An arginine stands on one of our target's helices, with a tyrosine and two aspartates from the starting binder gathered around it. The target is an HTH merR-type domain-containing protein from Kibdelosporangium phytohabitans, and the binder is a 65-residue minibinder.

Here is the target: MIDSQFTYTVSEVAEQSGVAASAIRFYEKHGIITGTRTSGNQRRFTEDAACRVKVARVAQRIGYKVAEIADLLDGLPNNPKTEDWQRLHDDLIKEAEKRIAEINAQLAALKTGDKLCELPGSPTLS

And here is the starting design: PSRIKRILDAIADVLFLAAWRLEDEVRRSSSASSARLRAELEYLERLLDRVYDELDRYEEEEEEQ

This is the structural model for those sequences.
Amino acid sequence: MIDSQFTYTVSEVAEQSGVAASAIRFYEKHGIITGTRTSGNQRRFTEDAACRVKVARVAQRIGYKVAEIADLLDGLPNNPKTEDWQRLHDDLIKEAEKRIAEINAQLAALKTGDKLCELPGSPTLS
Amino acid sequence: PSRIKRILDAIADVLFLAAWRLEDEVRRSSSASSARLRAELEYLERLLDRVYDELDRYEEEEEEQ
Repeated sequence: MIDSQFTYTVSEVAEQSGVAASAIRFYEKHGIITGTRTSGNQRRFTEDAACRVKVARVAQRIGYKVAEIADLLDGLPNNPKTEDWQRLHDDLIKEAEKRIAEINAQLAALKTGDKLCELPGSPTLS
Repeated sequence: PSRIKRILDAIADVLFLAAWRLEDEVRRSSSASSARLRAELEYLERLLDRVYDELDRYEEEEEEQ
């Protein structure tokens, strides 16, 4: 239990992960990180929260939606070990490669002269 | 939750996603246009902070009841 203590403030997680404090509140709201409230009604987070936020930002750049990021991170245990982070890292690489392949397929279709749209009355030139 | 809290919740989501897209535009923009985009991003982040502060007030009131 000591390894999963809720001790880090919003400001500490934001600073450790390099994001605005508002992003920490957004990520908590959407289940990307888990927080609790002190008796003084202040938010506290686990020691792995900053790493979860860093992963969330990478996944967002790859094209994950917020709900998909929450699902991805929900697969981690409460105190992830190096192996847990490595599996997640590998999954992100695979997903990024898949999305690159999909974009390349669209690019190839464009290069073969496939028409994007041909609508009657469309203002295509003027 | 109250109707106002639900509206603020939705506004917070819209503002965060807008700030995220604007941040991406700042990263991709040339130096000439990026200063204006950064100022707009900063404004959105300040607005989002205020919305979350107001949401915290509603959450505190619910816990006291």

That arginine is the target's R25. The binder's second helix faces it, along with S22, R37 and R43, while its first helix lies against the target's F26, Y27, K29 and R57. However plausible they look, the structures and binding effects we will see are computed, not measured. Each step edits the current lead, initially the starting design, and is judged against it.

## Step 1: Positions 12 and 16

We assess A12->D + F16->V, and the predicted verdict is detrimental. On the binder's first helix, A12 grazes the target's K29, while F16 rests against A23, F26 and Y27. The variant has no reliable placement. Valine may be too short to replace the ring, but the aspartate could also be responsible. We keep the starting design.

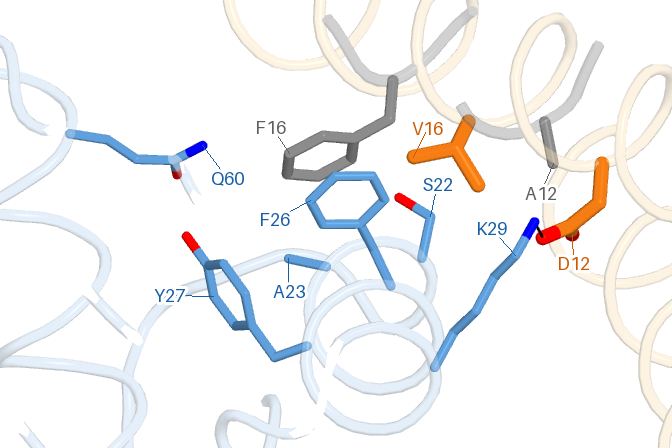
F16->V + A12->D near the target's F26, Y27 and K29, with old side chains gray, new ones orange and target residues blue. In every panel, a dashed line is a polar contact in that particular model; the text counts only contacts that most of the models share.

## Step 2: Positions 16 and 45

With F16->Y + E45->L, predicted engagement persists about unchanged. Tyrosine still packs against the target's A23 and F26, and now hydrogen-bonds to Y27 and Q60. On the second helix, leucine settles against the target's A20, which glutamate only brushed. The new contacts bring no net gain, so the current lead stays.

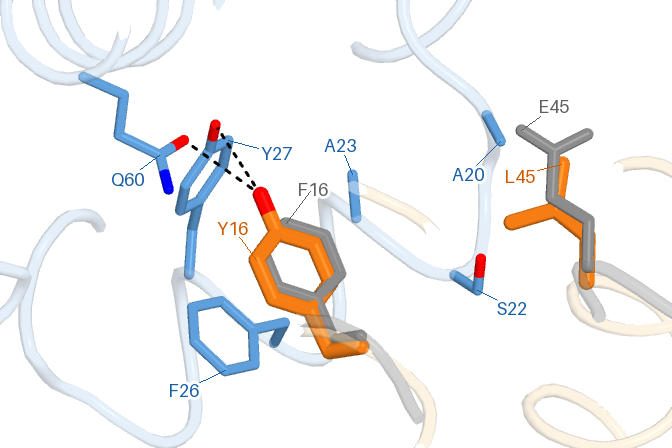
F16->Y + E45->L with the target's A20, F26, Y27 and Q60.

## Step 3: Position 45

Basically, E45->D pushes predicted binding upward. Aspartate keeps the charge on a shorter side chain and lightly touches the target's S22 as well as A20, while the binder's Y52 loses its packing on S22. These faint contacts hardly explain the gain. This variant becomes the current lead.

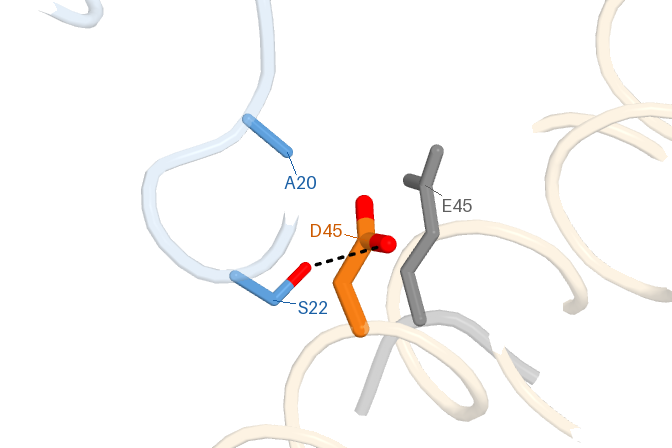
E45->D beside the target's A20 and S22.

## Step 4: Positions 23 and 52

For E23->S + Y52->F, the computed verdict is severely detrimental. In the current lead, E23 forms a salt bridge with the target's R57, and Y52 lies against R25 and F26. Serine gives up the charge and phenylalanine the hydroxyl. No convincing complex emerges, and we cannot separate the two losses. Neither edit is kept.

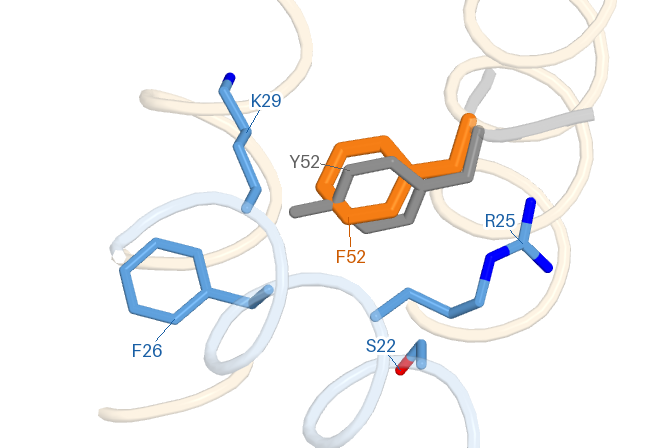
Y52->F laid onto the earlier design's pose, near the target's R25 and F26.

## Step 5: Position 45

Under D45->Q, modelled engagement holds about level. Glutamine packs against the target's A20, replacing aspartate's glancing contacts with A20 and S22. A negative charge therefore seems dispensable here, but without a gain we retain D45.

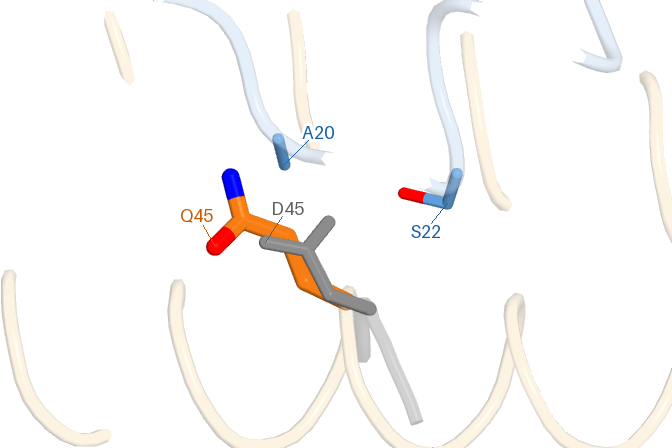
D45->Q next to the target's A20 and S22.

## Step 6: Positions 45 and 52

D45->Q + Y52->Q sends predicted binding sharply downward, leaving no trustworthy pose. Since D45->Q alone makes little difference, suspicion falls on position 52. Polar glutamine is probably a poor substitute for a ring lying against the target's F26 and the hydrocarbon stem of R25. We discard the pair.

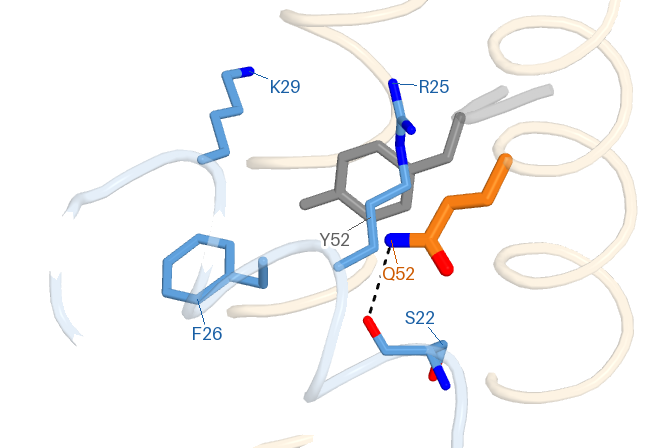
Y52->Q with the target's S22, R25, F26 and K29.

## Step 7: Positions 12 and 45

Next comes A12->Q + D45->A, which the prediction judges highly detrimental. Both original residues only skim the target, A12 at K29 and D45 at A20 and S22, yet the variant finds no dependable fit. Glutamine may crowd the interface, or alanine may lose a useful polar group. The current lead stands.

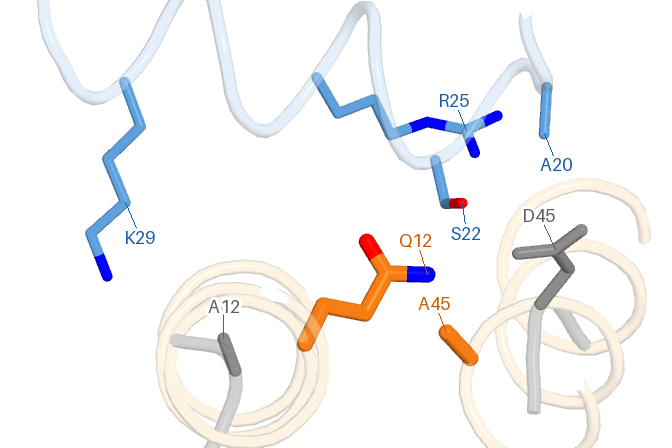
D45->A + A12->Q near the target's A20, S22 and K29.

## Step 8: Position 12

With A12->R, predicted engagement wanes drastically, and the binder's placement becomes uncertain. Here a single edit is responsible. A long, positive side chain replaces a methyl group beside the target's positive K29, so repulsion and crowding are both plausible. All three larger replacements appear in weaker designs, suggesting limited room. We keep alanine.

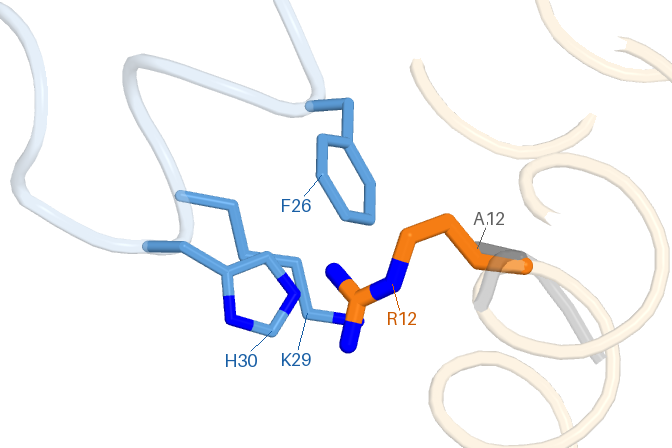
A12->R overlaid on the earlier design's pose, beside the target's F26, K29 and H30.

## Step 9: Positions 53 and 56

D53->E + D56->L drives modelled binding steeply downward. On the second helix, D53 pairs with the target's R25, and D56 with R25, R37 and R43. The variant has no credible pose. Putting leucine among those arginines is the likelier problem, though lengthening residue 53 may contribute. Both aspartates stay.

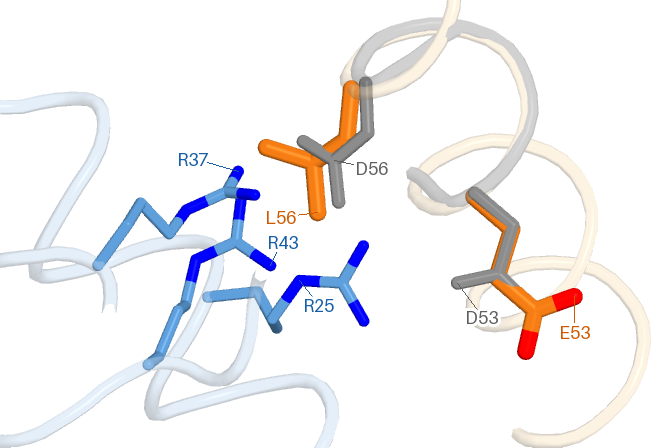
D56->L + D53->E laid onto the earlier design's pose, among the target's R25, R37 and R43.

## Step 10: Positions 23 and 60

The predicted verdict on E23->L + E60->P is strongly detrimental, with no settled binding arrangement. Leucine cannot make E23's salt bridge to the target's R57. Proline removes the side chain that hydrogen-bonds to the target's N41 and may distort the second helix. Either could do the damage, and we take neither forward.

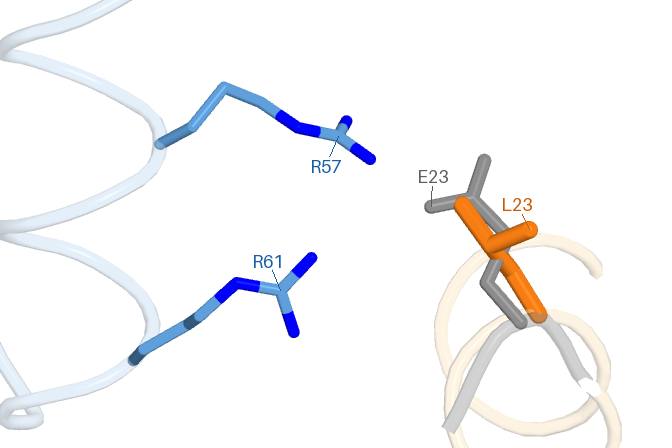
E23->L overlaid on the earlier design's pose, near the target's R57 and R61.

## Step 11: Positions 45 and 56

With D45->E + D56->E, computed engagement wanes. Both charges survive, but each reaches farther, and the complex cannot be placed with confidence. Glutamate may fit less well among the target's R25, R37 and R43, although undoing our earlier gain near S22 could be explanation enough. The current lead is unchanged.

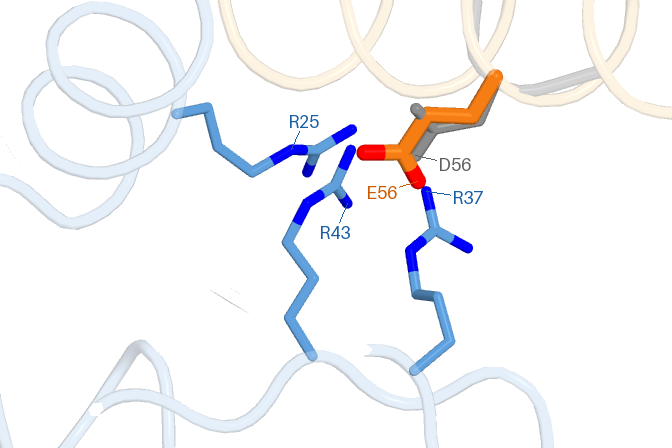
D56->E laid onto the earlier design's pose, with the target's R25, R37 and R43.

## Step 12: Positions 35 and 49

Basically, A35->N + D49->M moves predicted binding upward. Both sit on the second helix, where residue 35 makes no lasting target contact before or after. D49 packs only against the target's S22, whereas methionine spreads across A21, S22 and R25. That broader nonpolar contact probably helps, though it is not tested alone. Both edits enter the current lead.

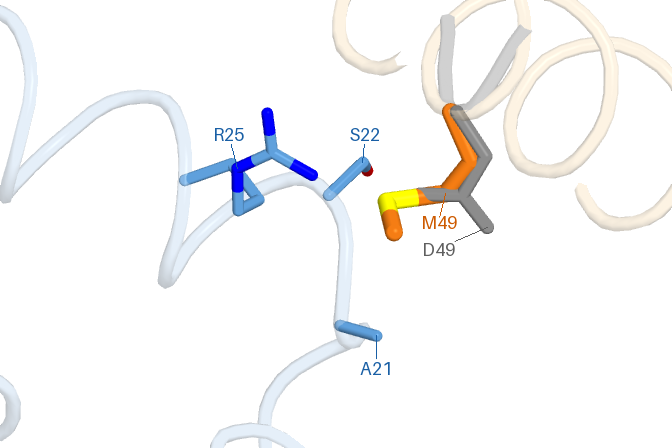
D49->M against the target's A21, S22 and R25.

## Step 13: Position 16

We assess F16->H, and the modelled effect is inconsequential. Histidine keeps the packing on the target's A23 and F26 but loses Y27. Elsewhere, the binder's Y52 backbone hydrogen bond and D53 salt bridge to R25 disappear, surprisingly without clear cost. A smaller flat ring apparently suffices, but we stay with F16.

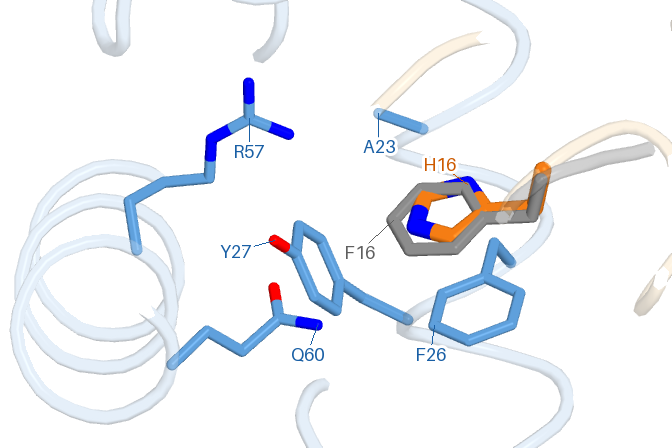
F16->H with the target's A23, F26 and Y27.

## Step 14: Positions 48 and 60

Under L48->Y + E60->D, predicted engagement falls away badly, and no pose is convincing. L48 rests on the target's S22, where tyrosine may be too bulky. Aspartate may also be too short for E60's hydrogen bond to the target's N41. We cannot tell which matters, and both are dropped.

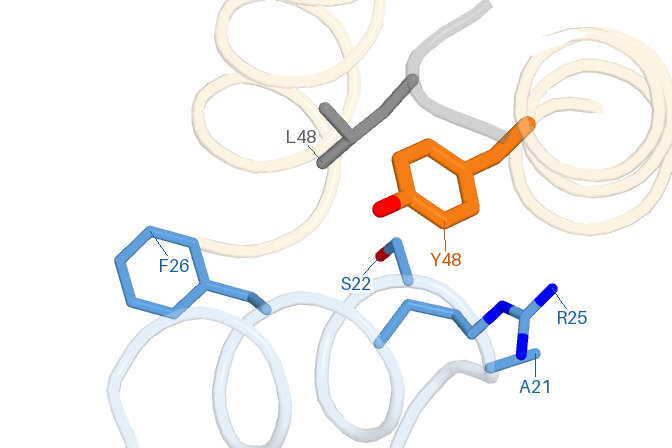
L48->Y near the target's A21, S22, R25 and F26.

## Step 15: Position 16

F16->I pushes computed binding downward. Isoleucine keeps the target's F26 and picks up S22, but loses A23 and Y27. The binder's W20 gains F26 and Y27 while letting go of R61. With tyrosine and histidine tolerated, and the valine design also weaker, a flat ring seems to suit this patch better than a branched chain. F16 remains.

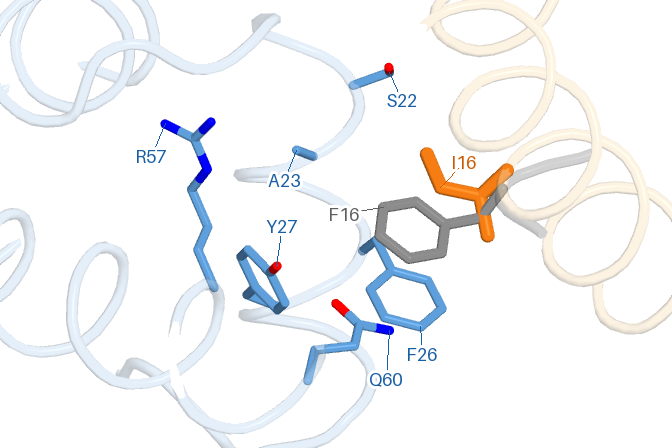
F16->I beside the target's S22, A23, F26 and Y27.

## Step 16: Positions 24 and 52

For D24->E + Y52->L, the predicted verdict is beneficial. On the first helix, D24 has no steady partner, but the longer glutamate forms a salt bridge with the target's R61. Leucine gives up tyrosine's contacts with F26, while still packing on S22 and R25 and hydrogen-bonding to R25 through its own backbone. So position 52 can do without a ring.

Meanwhile, the binder's D13 gains packing on F26, and F16 on Q60 and V66. D13's salt bridge and D9's backbone hydrogen bond to K29 are lost. We cannot apportion the credit, and both edits join the current lead.

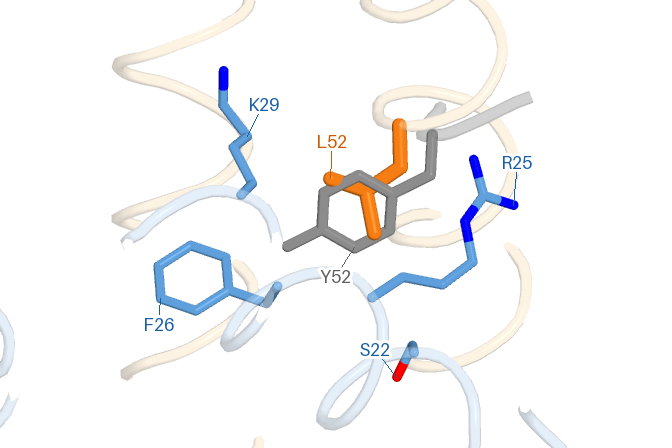
Y52->L with the target's S22, R25, F26 and K29.

## Step 17: Position 45

With D45->Y, predicted engagement wanes sharply. By now, D45 hydrogen-bonds to both the side chain and backbone of the target's S22. Tyrosine trades those bonds for packing on A20 and A23. Since glutamine is tolerated in an earlier design, the ring's bulk and the lost bonds are likelier causes than charge alone. We retain D45.

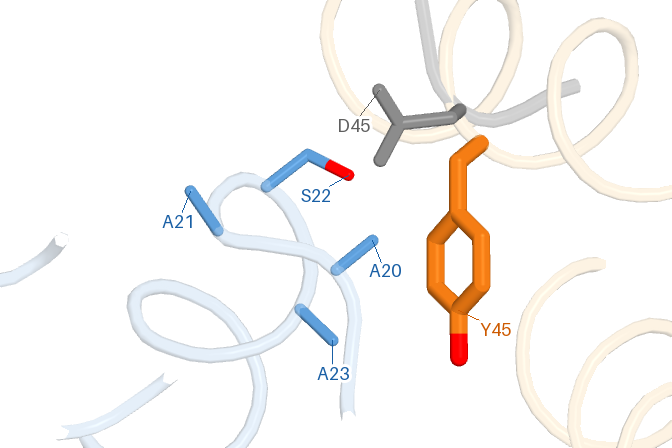
D45->Y near the target's A20, A21, S22 and A23.

## What the target wants

The best design overall comes from step 16 and carries D24->E + A35->N + E45->D + D49->M + Y52->L. It is predicted to bind far better than the start, with a confidently modelled interface.

Here is its sequence: PSRIKRILDAIADVLFLAAWRLEEEVRRSSSASSNRLRAELEYLDRLLMRVLDELDRYEEEEEEQ

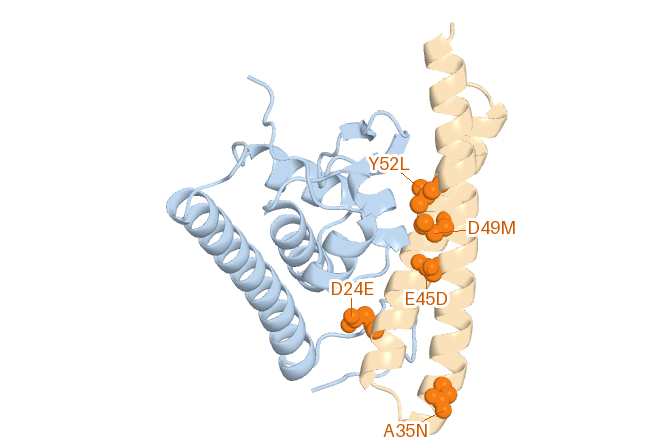
The final complex, with the target pale blue, the binder pale orange and side chains that differ from the start as orange spheres.

On the binder's first helix, the predictions favor a flat ring at 16 against the target's A23, F26 and Y27, with a small alanine at 12. W20, never edited, packs against the target's R57, Q60 and R61, and glutamates at 23 and 24 pair with R57 and R61.

On the second helix, they favor nonpolar L48, M49 and L52 around the target's S22 and R25, with D45 hydrogen-bonding to S22. D53 and D56 meet the target's arginines, and E60 reaches its N41, though the evidence for these acids comes from paired edits.

The predictions argue most directly against arginine at 12, isoleucine at 16 and tyrosine at 45. Glutamine at 52 also looks unfavorable, as, more tentatively, does removing the charge at 23 or 56. What they favor is close nonpolar packing, bordered by acids that reach the target's arginines.